The binder covered a surface of 4a-hydroxytetrahydrobiopterin dehydratase where a helix lay beside an exposed β-strand. The strand offered backbone hydrogen bonds, and nonpolar side chains lined the space between it and the helix. Nothing here was measured experimentally: all structures and binding effects were computational predictions.

Target sequence: MADLTSKKCVPCDSKDIRPMSEQSANELLAQVQGWNLLSEGGVMKLHRSCKVKSFTKGLEFFQLVADVAEAEGHHPDLHLVGWNNVKIDIWTHSVGGLTENDFILAAKINSLHVEHLLRRKAVA

Starting minibinder, 68 residues: GYSISLRFRWRYDRRDRRYVPRLSVYRYRDDDDRRRRSRVYSYWEGNYYVFTFRGDRGRRYTLRFRRS

Co-folded model of the target and the binder:
Amino acid sequence: MADLTSKKCVPCDSKDIRPMSEQSANELLAQVQGWNLLSEGGVMKLHRSCKVKSFTKGLEFFQLVADVAEAEGHHPDLHLVGWNNVKIDIWTHSVGGLTENDFILAAKINSLHVEHLLRRKAVA
Amino acid sequence: GYSISLRFRWRYDRRDRRYVPRLSVYRYRDDDDRRRRSRVYSYWEGNYYVFTFRGDRGRRYTLRFRRS
Repeated sequence: MADLTSKKCVPCDSKDIRPMSEQSANELLAQVQGWNLLSEGGVMKLHRSCKVKSFTKGLEFFQLVADVAEAEGHHPDLHLVGWNNVKIDIWTHSVGGLTENDFILAAKINSLHVEHLLRRKAVA
Repeated sequence: GYSISLRFRWRYDRRDRRYVPRLSVYRYRDDDDRRRRSRVYSYWEGNYYVFTFRGDRGRRYTLRFRRS
């Protein structure tokens, strides 16, 4: 199985490119822990949410994510709601859904060393 | 109390033929559903997009994103 983090996002400028099926997306989803499929307005997206330790650490997290996105040429939507709630959405706008690029980006975001920025979830 | 939302979106700029980041900052009180847009200053500094804005307590923040 090829590691998504070893791949490079490719431009999606071909008019014949179509969004993934839900089945194909679910197969790739297993490789990107912490992400979920979300449908909004008929567009399937990758979604991840987490809490950061402080507002400033949330900004630092966004700067790290932005660096990955710029290097890949593939970009997410980033929200910091309130002072500590981070939400990340990834999809391919040109196809109105998901492509392999979205999963490559998600995997590279997962590879960031950001434990010092994030709150751990309490264990019940 | 206040809620603050930051929204980063990259939009394709046809003139420059690349994605350009855009930052929107919104503020609202917990008991008020209306969002109010906060002013964001943005400029180029070499190979960086730079954004400055004020947070909940009036503190100034600066973000710098490298352009590929």

In the starting model, the binder's first strand paired with target L78, L80 and G82, laying I4, L6, F8 and W10 along the surface. Its fifth strand set Y61, L63 and F65 against the target helix. Each design was made from the best design so far and compared with it.

Predicted binding after I4N/L6R was greatly reduced. Both original side chains had rested on target F55, and L6 also on target L80. The variant could not be placed reliably, plausibly because an amide and a charged group suited this nonpolar patch poorly.

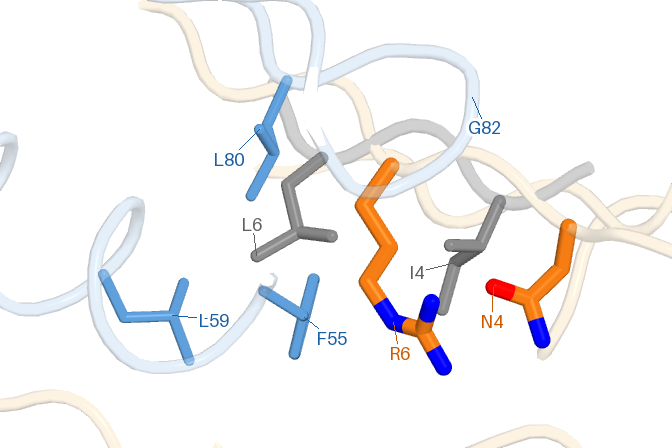
I4N/L6R is shown with target F55, L59, L80 and G82, with old side chains gray, new ones orange and target residues blue. Dashes in these pictures mark polar contacts in a single prediction; the text goes by what most predictions agree on, which may be fewer bonds.

The L6I/F8L/W10S variant was predicted to bind less tightly than the starting design. These first-strand positions had covered a stretch from target F55 through F62 to P76, and no dependable pose remained. Serine removed most of the tryptophan's packing surface, but the three effects could not be separated.

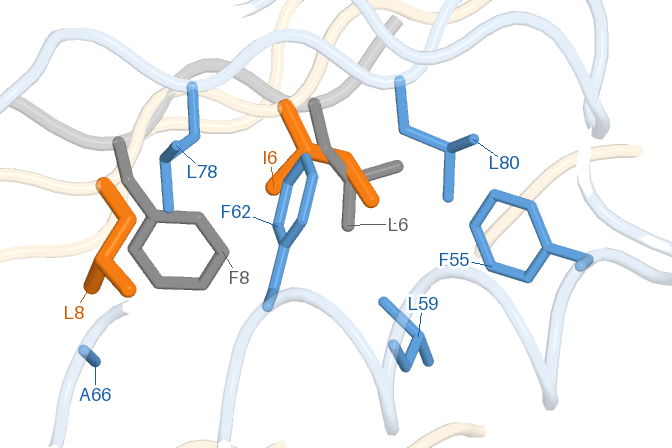
L6I and F8L are shown with target F55, L59, F62, A66, L78 and L80.

When R7Y/R67Q was applied, computed binding went up sharply, and both mutations were kept. Y7 lay against target H79, as the arginine had, while loop position 67 still only grazed target E70. That glutamate gained a hydrogen bond to the backbone of binder S68 and lost one to binder W10. An aromatic ring may have suited the histidine better, although neither mutation was tested alone.

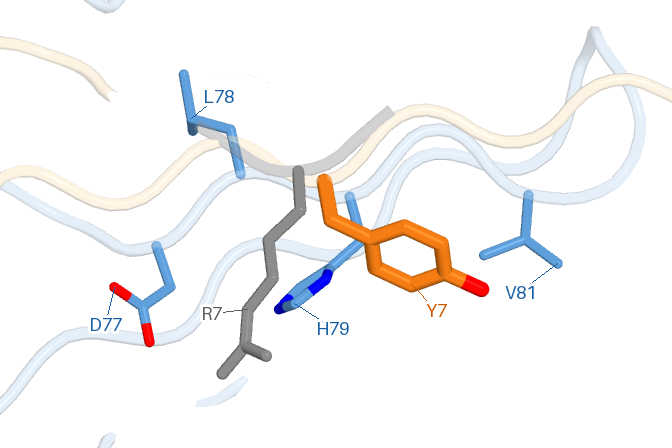
R7Y is shown with target D77, L78, H79 and V81.

Here Y7F/Y19F kept predicted binding about steady and was not adopted. F7 still met target H79, and position 19, on the second strand, brushed target H75 as before. Neither hydroxyl appeared essential.

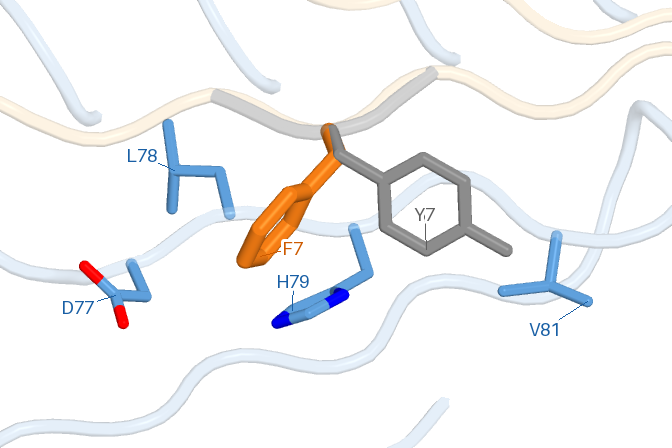
Y7F is shown with target D77, L78, H79 and V81.

With F8L, affinity was expected to increase, and the mutation was carried forward. Leucine preserved the packing on target F62 and L78 and the backbone bond to L78. Binder L6 gained contact with target F62 and L80, and binder Y7 formed a hydrogen bond to target D77. The smaller side chain perhaps let its neighbors settle closer, which also pointed to L6I or W10S as the earlier liability.

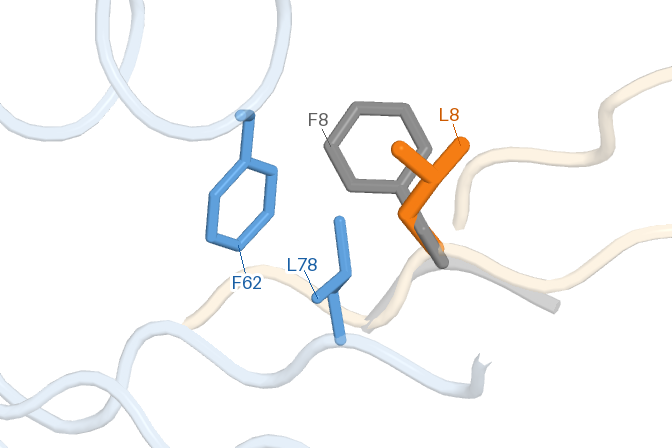
F8L is shown with target F62 and L78.

The computed effect of W10Y/L63W was strongly unfavorable. W10 had spanned target A66, H75, P76 and L78, whereas tyrosine reached only H75. W63 kept target L59, reached F62 and hydrogen-bonded to Q63, but binder L6 and L8 lost their contact with that phenylalanine. Underfilling at one position and crowding at the other could both have contributed.

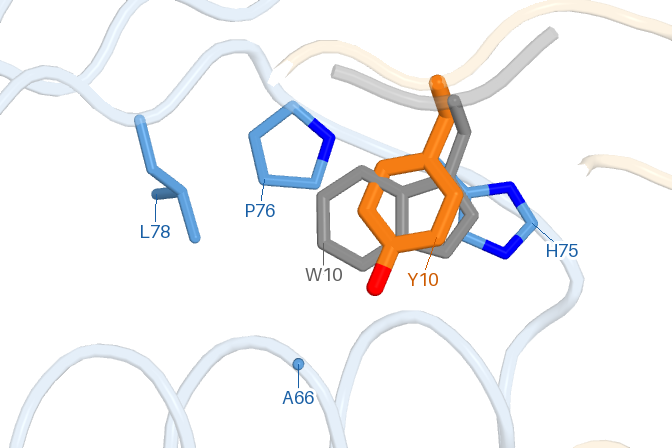
W10Y is shown with target A66, H75, P76 and L78.

Modelled binding improved after I4Y/S5D, giving a new best design so far. Y4 stayed on target F55 but gave up the backbone pairing with target G82. Where serine had made little contact, D5 packed against target V81 and hydrogen-bonded to the G82 backbone, possibly compensating. Binder Y7 also exchanged target D77 for V81.

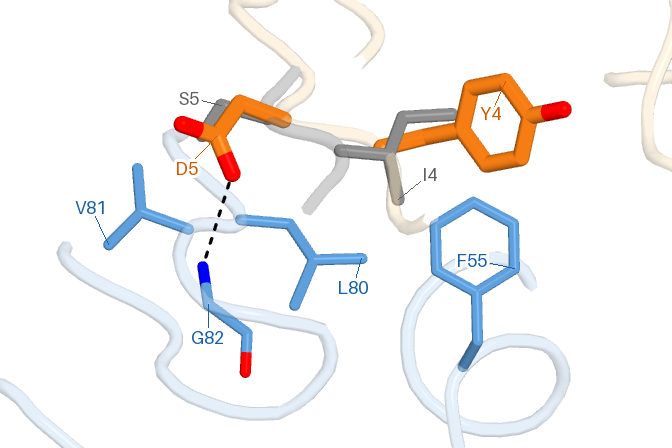
I4Y/S5D is shown with target F55, L80, V81 and G82.

The L63N/F65S variant was predicted to bind far less tightly. The original fifth-strand residues had covered target L59, Q63 and A66, but their polar replacements scarcely reached the helix, and binder S68 lost its hydrogen bonds to target E70. New first-strand contacts apparently could not make up for losing this nonpolar cover.

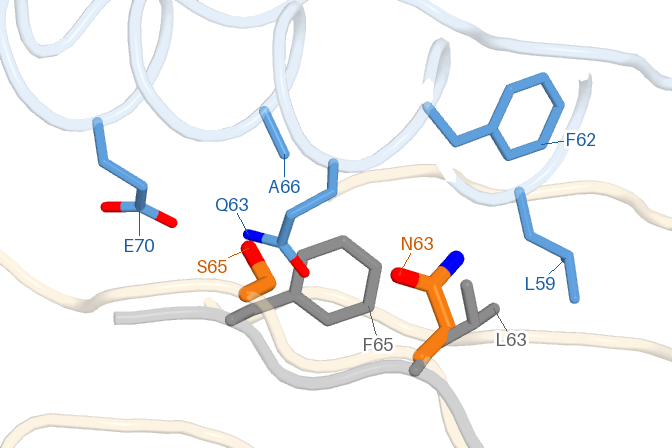
L63N/F65S is shown with target L59, F62, Q63, A66 and E70.

When Y19D/S24E/F51N was introduced, computed binding went down steeply, leaving no reliable pose. Y19 had leaned on target H75, while binder S24 and F51 had no consistent target contact. Either the loss of that ring contact or a disturbance of the binder's own sheet might have been responsible.

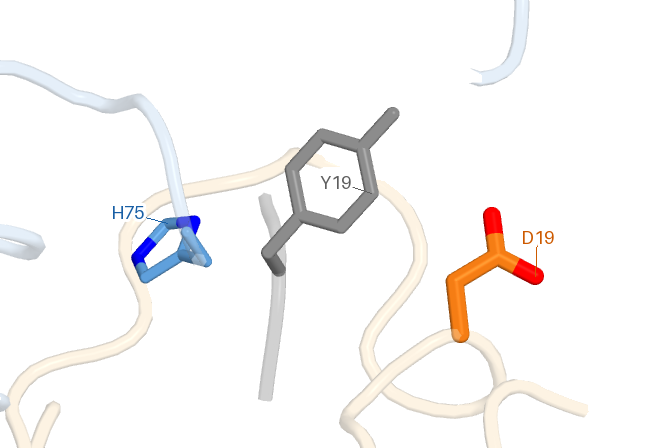
Y19D is shown near target H75, with the variant laid onto the earlier design's pose.

S42E held predicted binding roughly level and was not kept. Neither serine nor glamutate at this third-strand position engaged the target consistently.

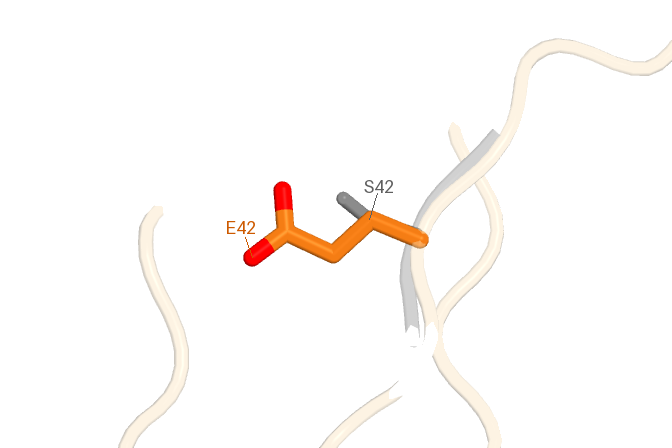
S42E is shown with no target residue close enough to draw.

With Y19D alone, affinity was expected to decrease greatly. The tyrosine had contacted target H75, and without it the binder's placement became uncertain. Since phenylalanine had been tolerated, the position seemed to need a ring or to reject a carboxylate. The modest contact hardly explained so large a loss; aspartate, a poor strand former, may also have harmed the fold.

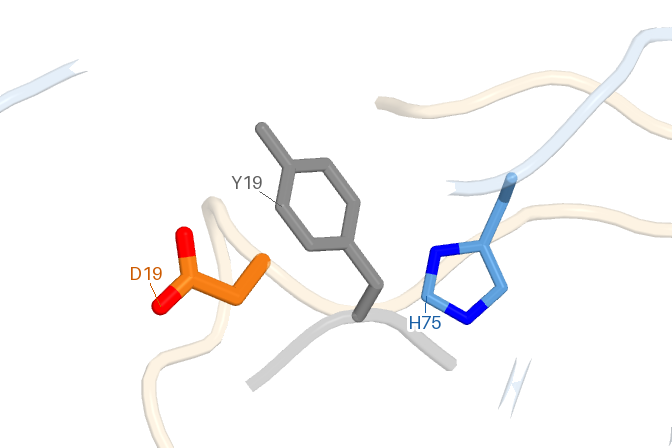
Y19D is shown with target H75.

The predicted effect of Y19D/T62A was strongly unfavorable, again without a dependable pose. Binder T62 had only skimmed target Q63, and replacing it did not rescue the aspartate.

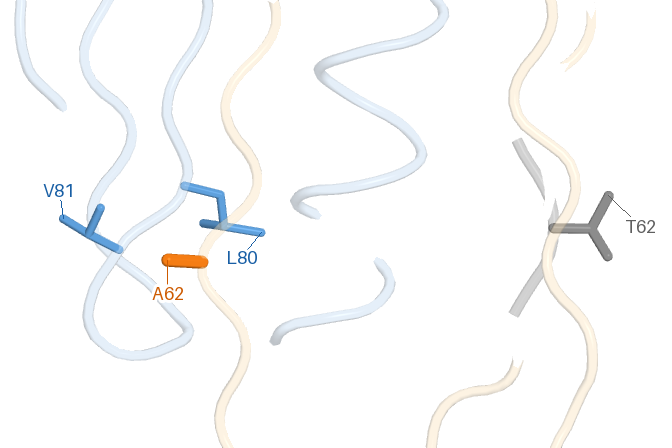
T62A is shown with target L80 and V81, with the variant laid onto the earlier design's pose.

Computed binding after V20L/S24E/S38V was essentially unchanged, and the design was set aside. These second-strand and loop positions made no lasting contact with the target before or after mutation.

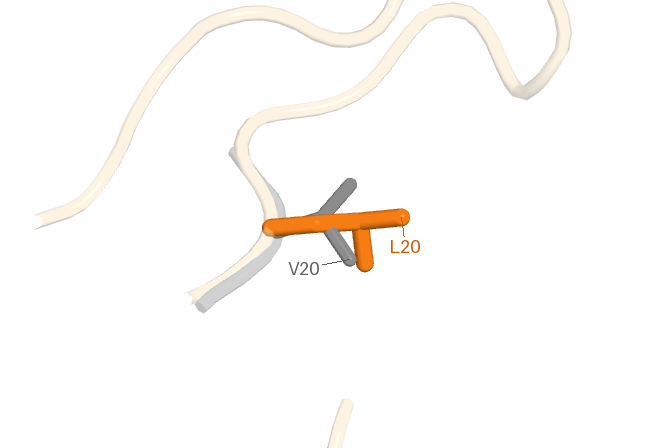
V20L is shown with no target residue close enough to draw.

The D5S/Y7R variant was modelled as binding less tightly than the best design so far. Serine lost the aspartate's bond to target G82, both positions loosened from target V81, and binder Y4 left target F55. R7 kept target H79 and formed a salt bridge with target D77, but that charge pair seemingly did not offset the losses.

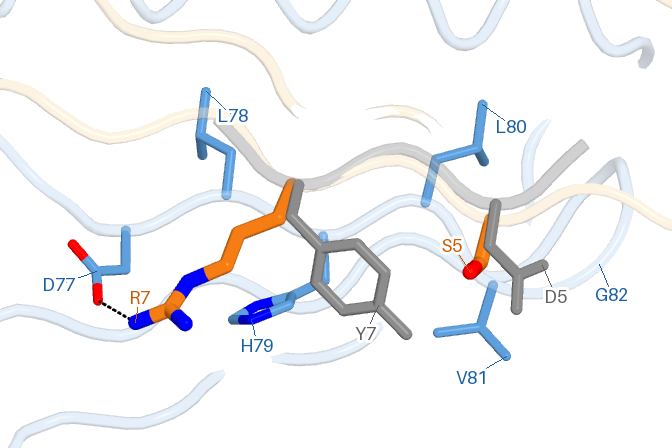
D5S/Y7R is shown with target D77, L78, H79, L80, V81 and G82.

When L8W/W10K/R64Y was applied, predicted binding fell sharply. W8 retained the leucine's contacts and added target A66, and Y64 kept the backbone bond to target Q63. K10 formed a salt bridge with target E70 and a hydrogen bond to H75, but abandoned target A66, P76 and L78. Losing the broad indole ring was a likely cause, though not an isolated one.

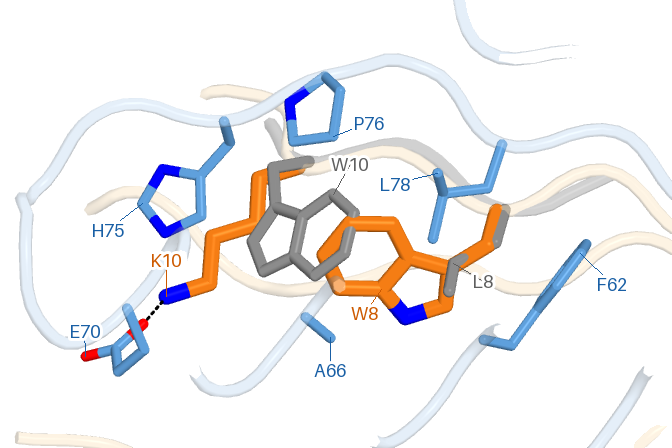
L8W and W10K are shown with target F62, A66, E70, H75, P76 and L78.

Here D16Y/S68Q left computed binding about the same and was not retained. Binder loop position 16 stayed out of the interface. Q68 kept the packing and backbone bond to target E70, so the serine's side-chain bond appeared dispensable.

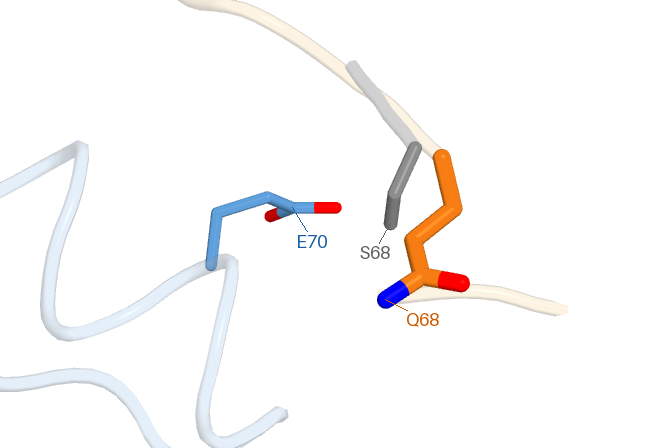
S68Q is shown with target E70.

With S3T/V20L/S24E, affinity was expected to increase, and all three mutations were kept. S3 had barely reached target W83, whereas T3 rested on target G82; binder L63 also shifted from target Q63 to F62. Binder positions 20 and 24 remained outside the interface and had been neutral alongside S38V. This suggested, without proving, that the strand-favoring threonine was responsible.

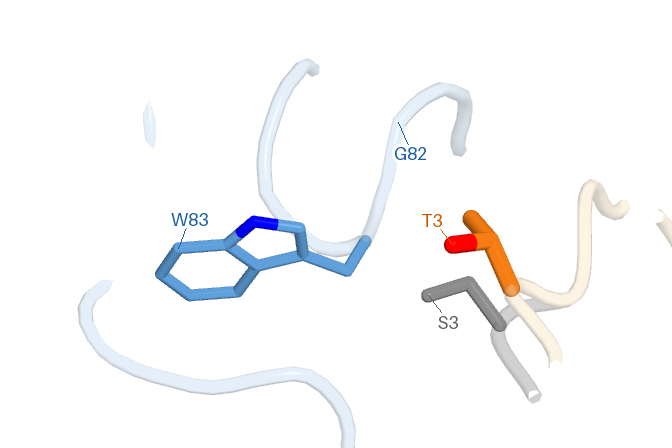
S3T is shown with target G82 and W83.

The modelled effect of D5T was unfavorable. Threonine still touched target V81 but lost the hydrogen bond to the G82 backbone, and binder Y7 slipped off that valine. This single substitution supported a specific role for the aspartate as a hydrogen-bond acceptor.

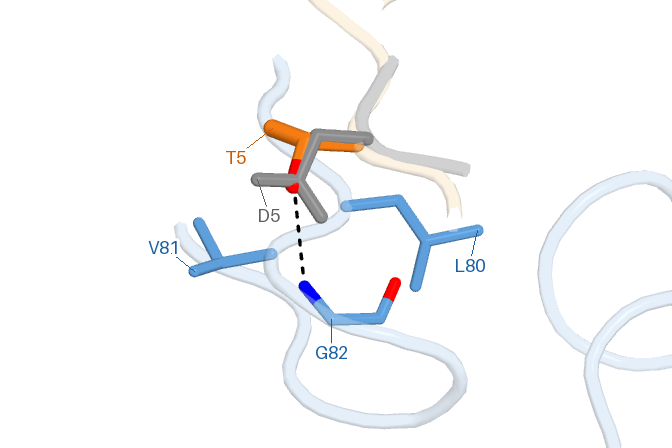
D5T is shown with target L80, V81 and G82.

The best design overall carried S3T/I4Y/S5D/R7Y/F8L/V20L/S24E/R67Q. It was predicted to bind far better than the start, with a confidently modelled interface.

Final sequence: GYTYDLYLRWRYDRRDRRYLPRLEVYRYRDDDDRRRRSRVYSYWEGNYYVFTFRGDRGRRYTLRFRQS

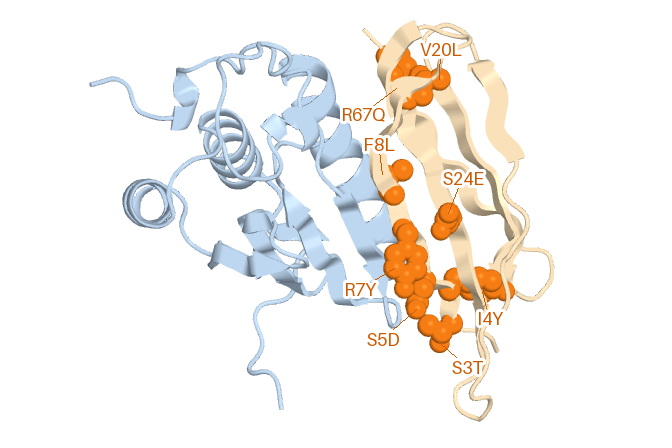
The final complex is shown with the target pale blue, the binder pale orange and side chains that differ from the start as orange spheres.

Overall, the predictions favored a first strand paired with target L78 and L80, presenting hydrophobic or aromatic side chains at binder positions 4 and 6 to target F55. They preferred leucine to phenylalanine at position 8, against target F62 and L78, and every design lacking binder W10 fared worse. Along the same strand, they favored an aromatic ring at position 7 over target H79, aspartate at 5 bonded to target G82 and, tentatively, threonine at 3. Binder Y61, L63 and F65 covered the target helix, and position 19 accepted tyrosine or phenylalanine. The predictions argued against aspartate at 19, against polar replacements for the nonpolar anchors, and against trading aromatic packing for salt bridges.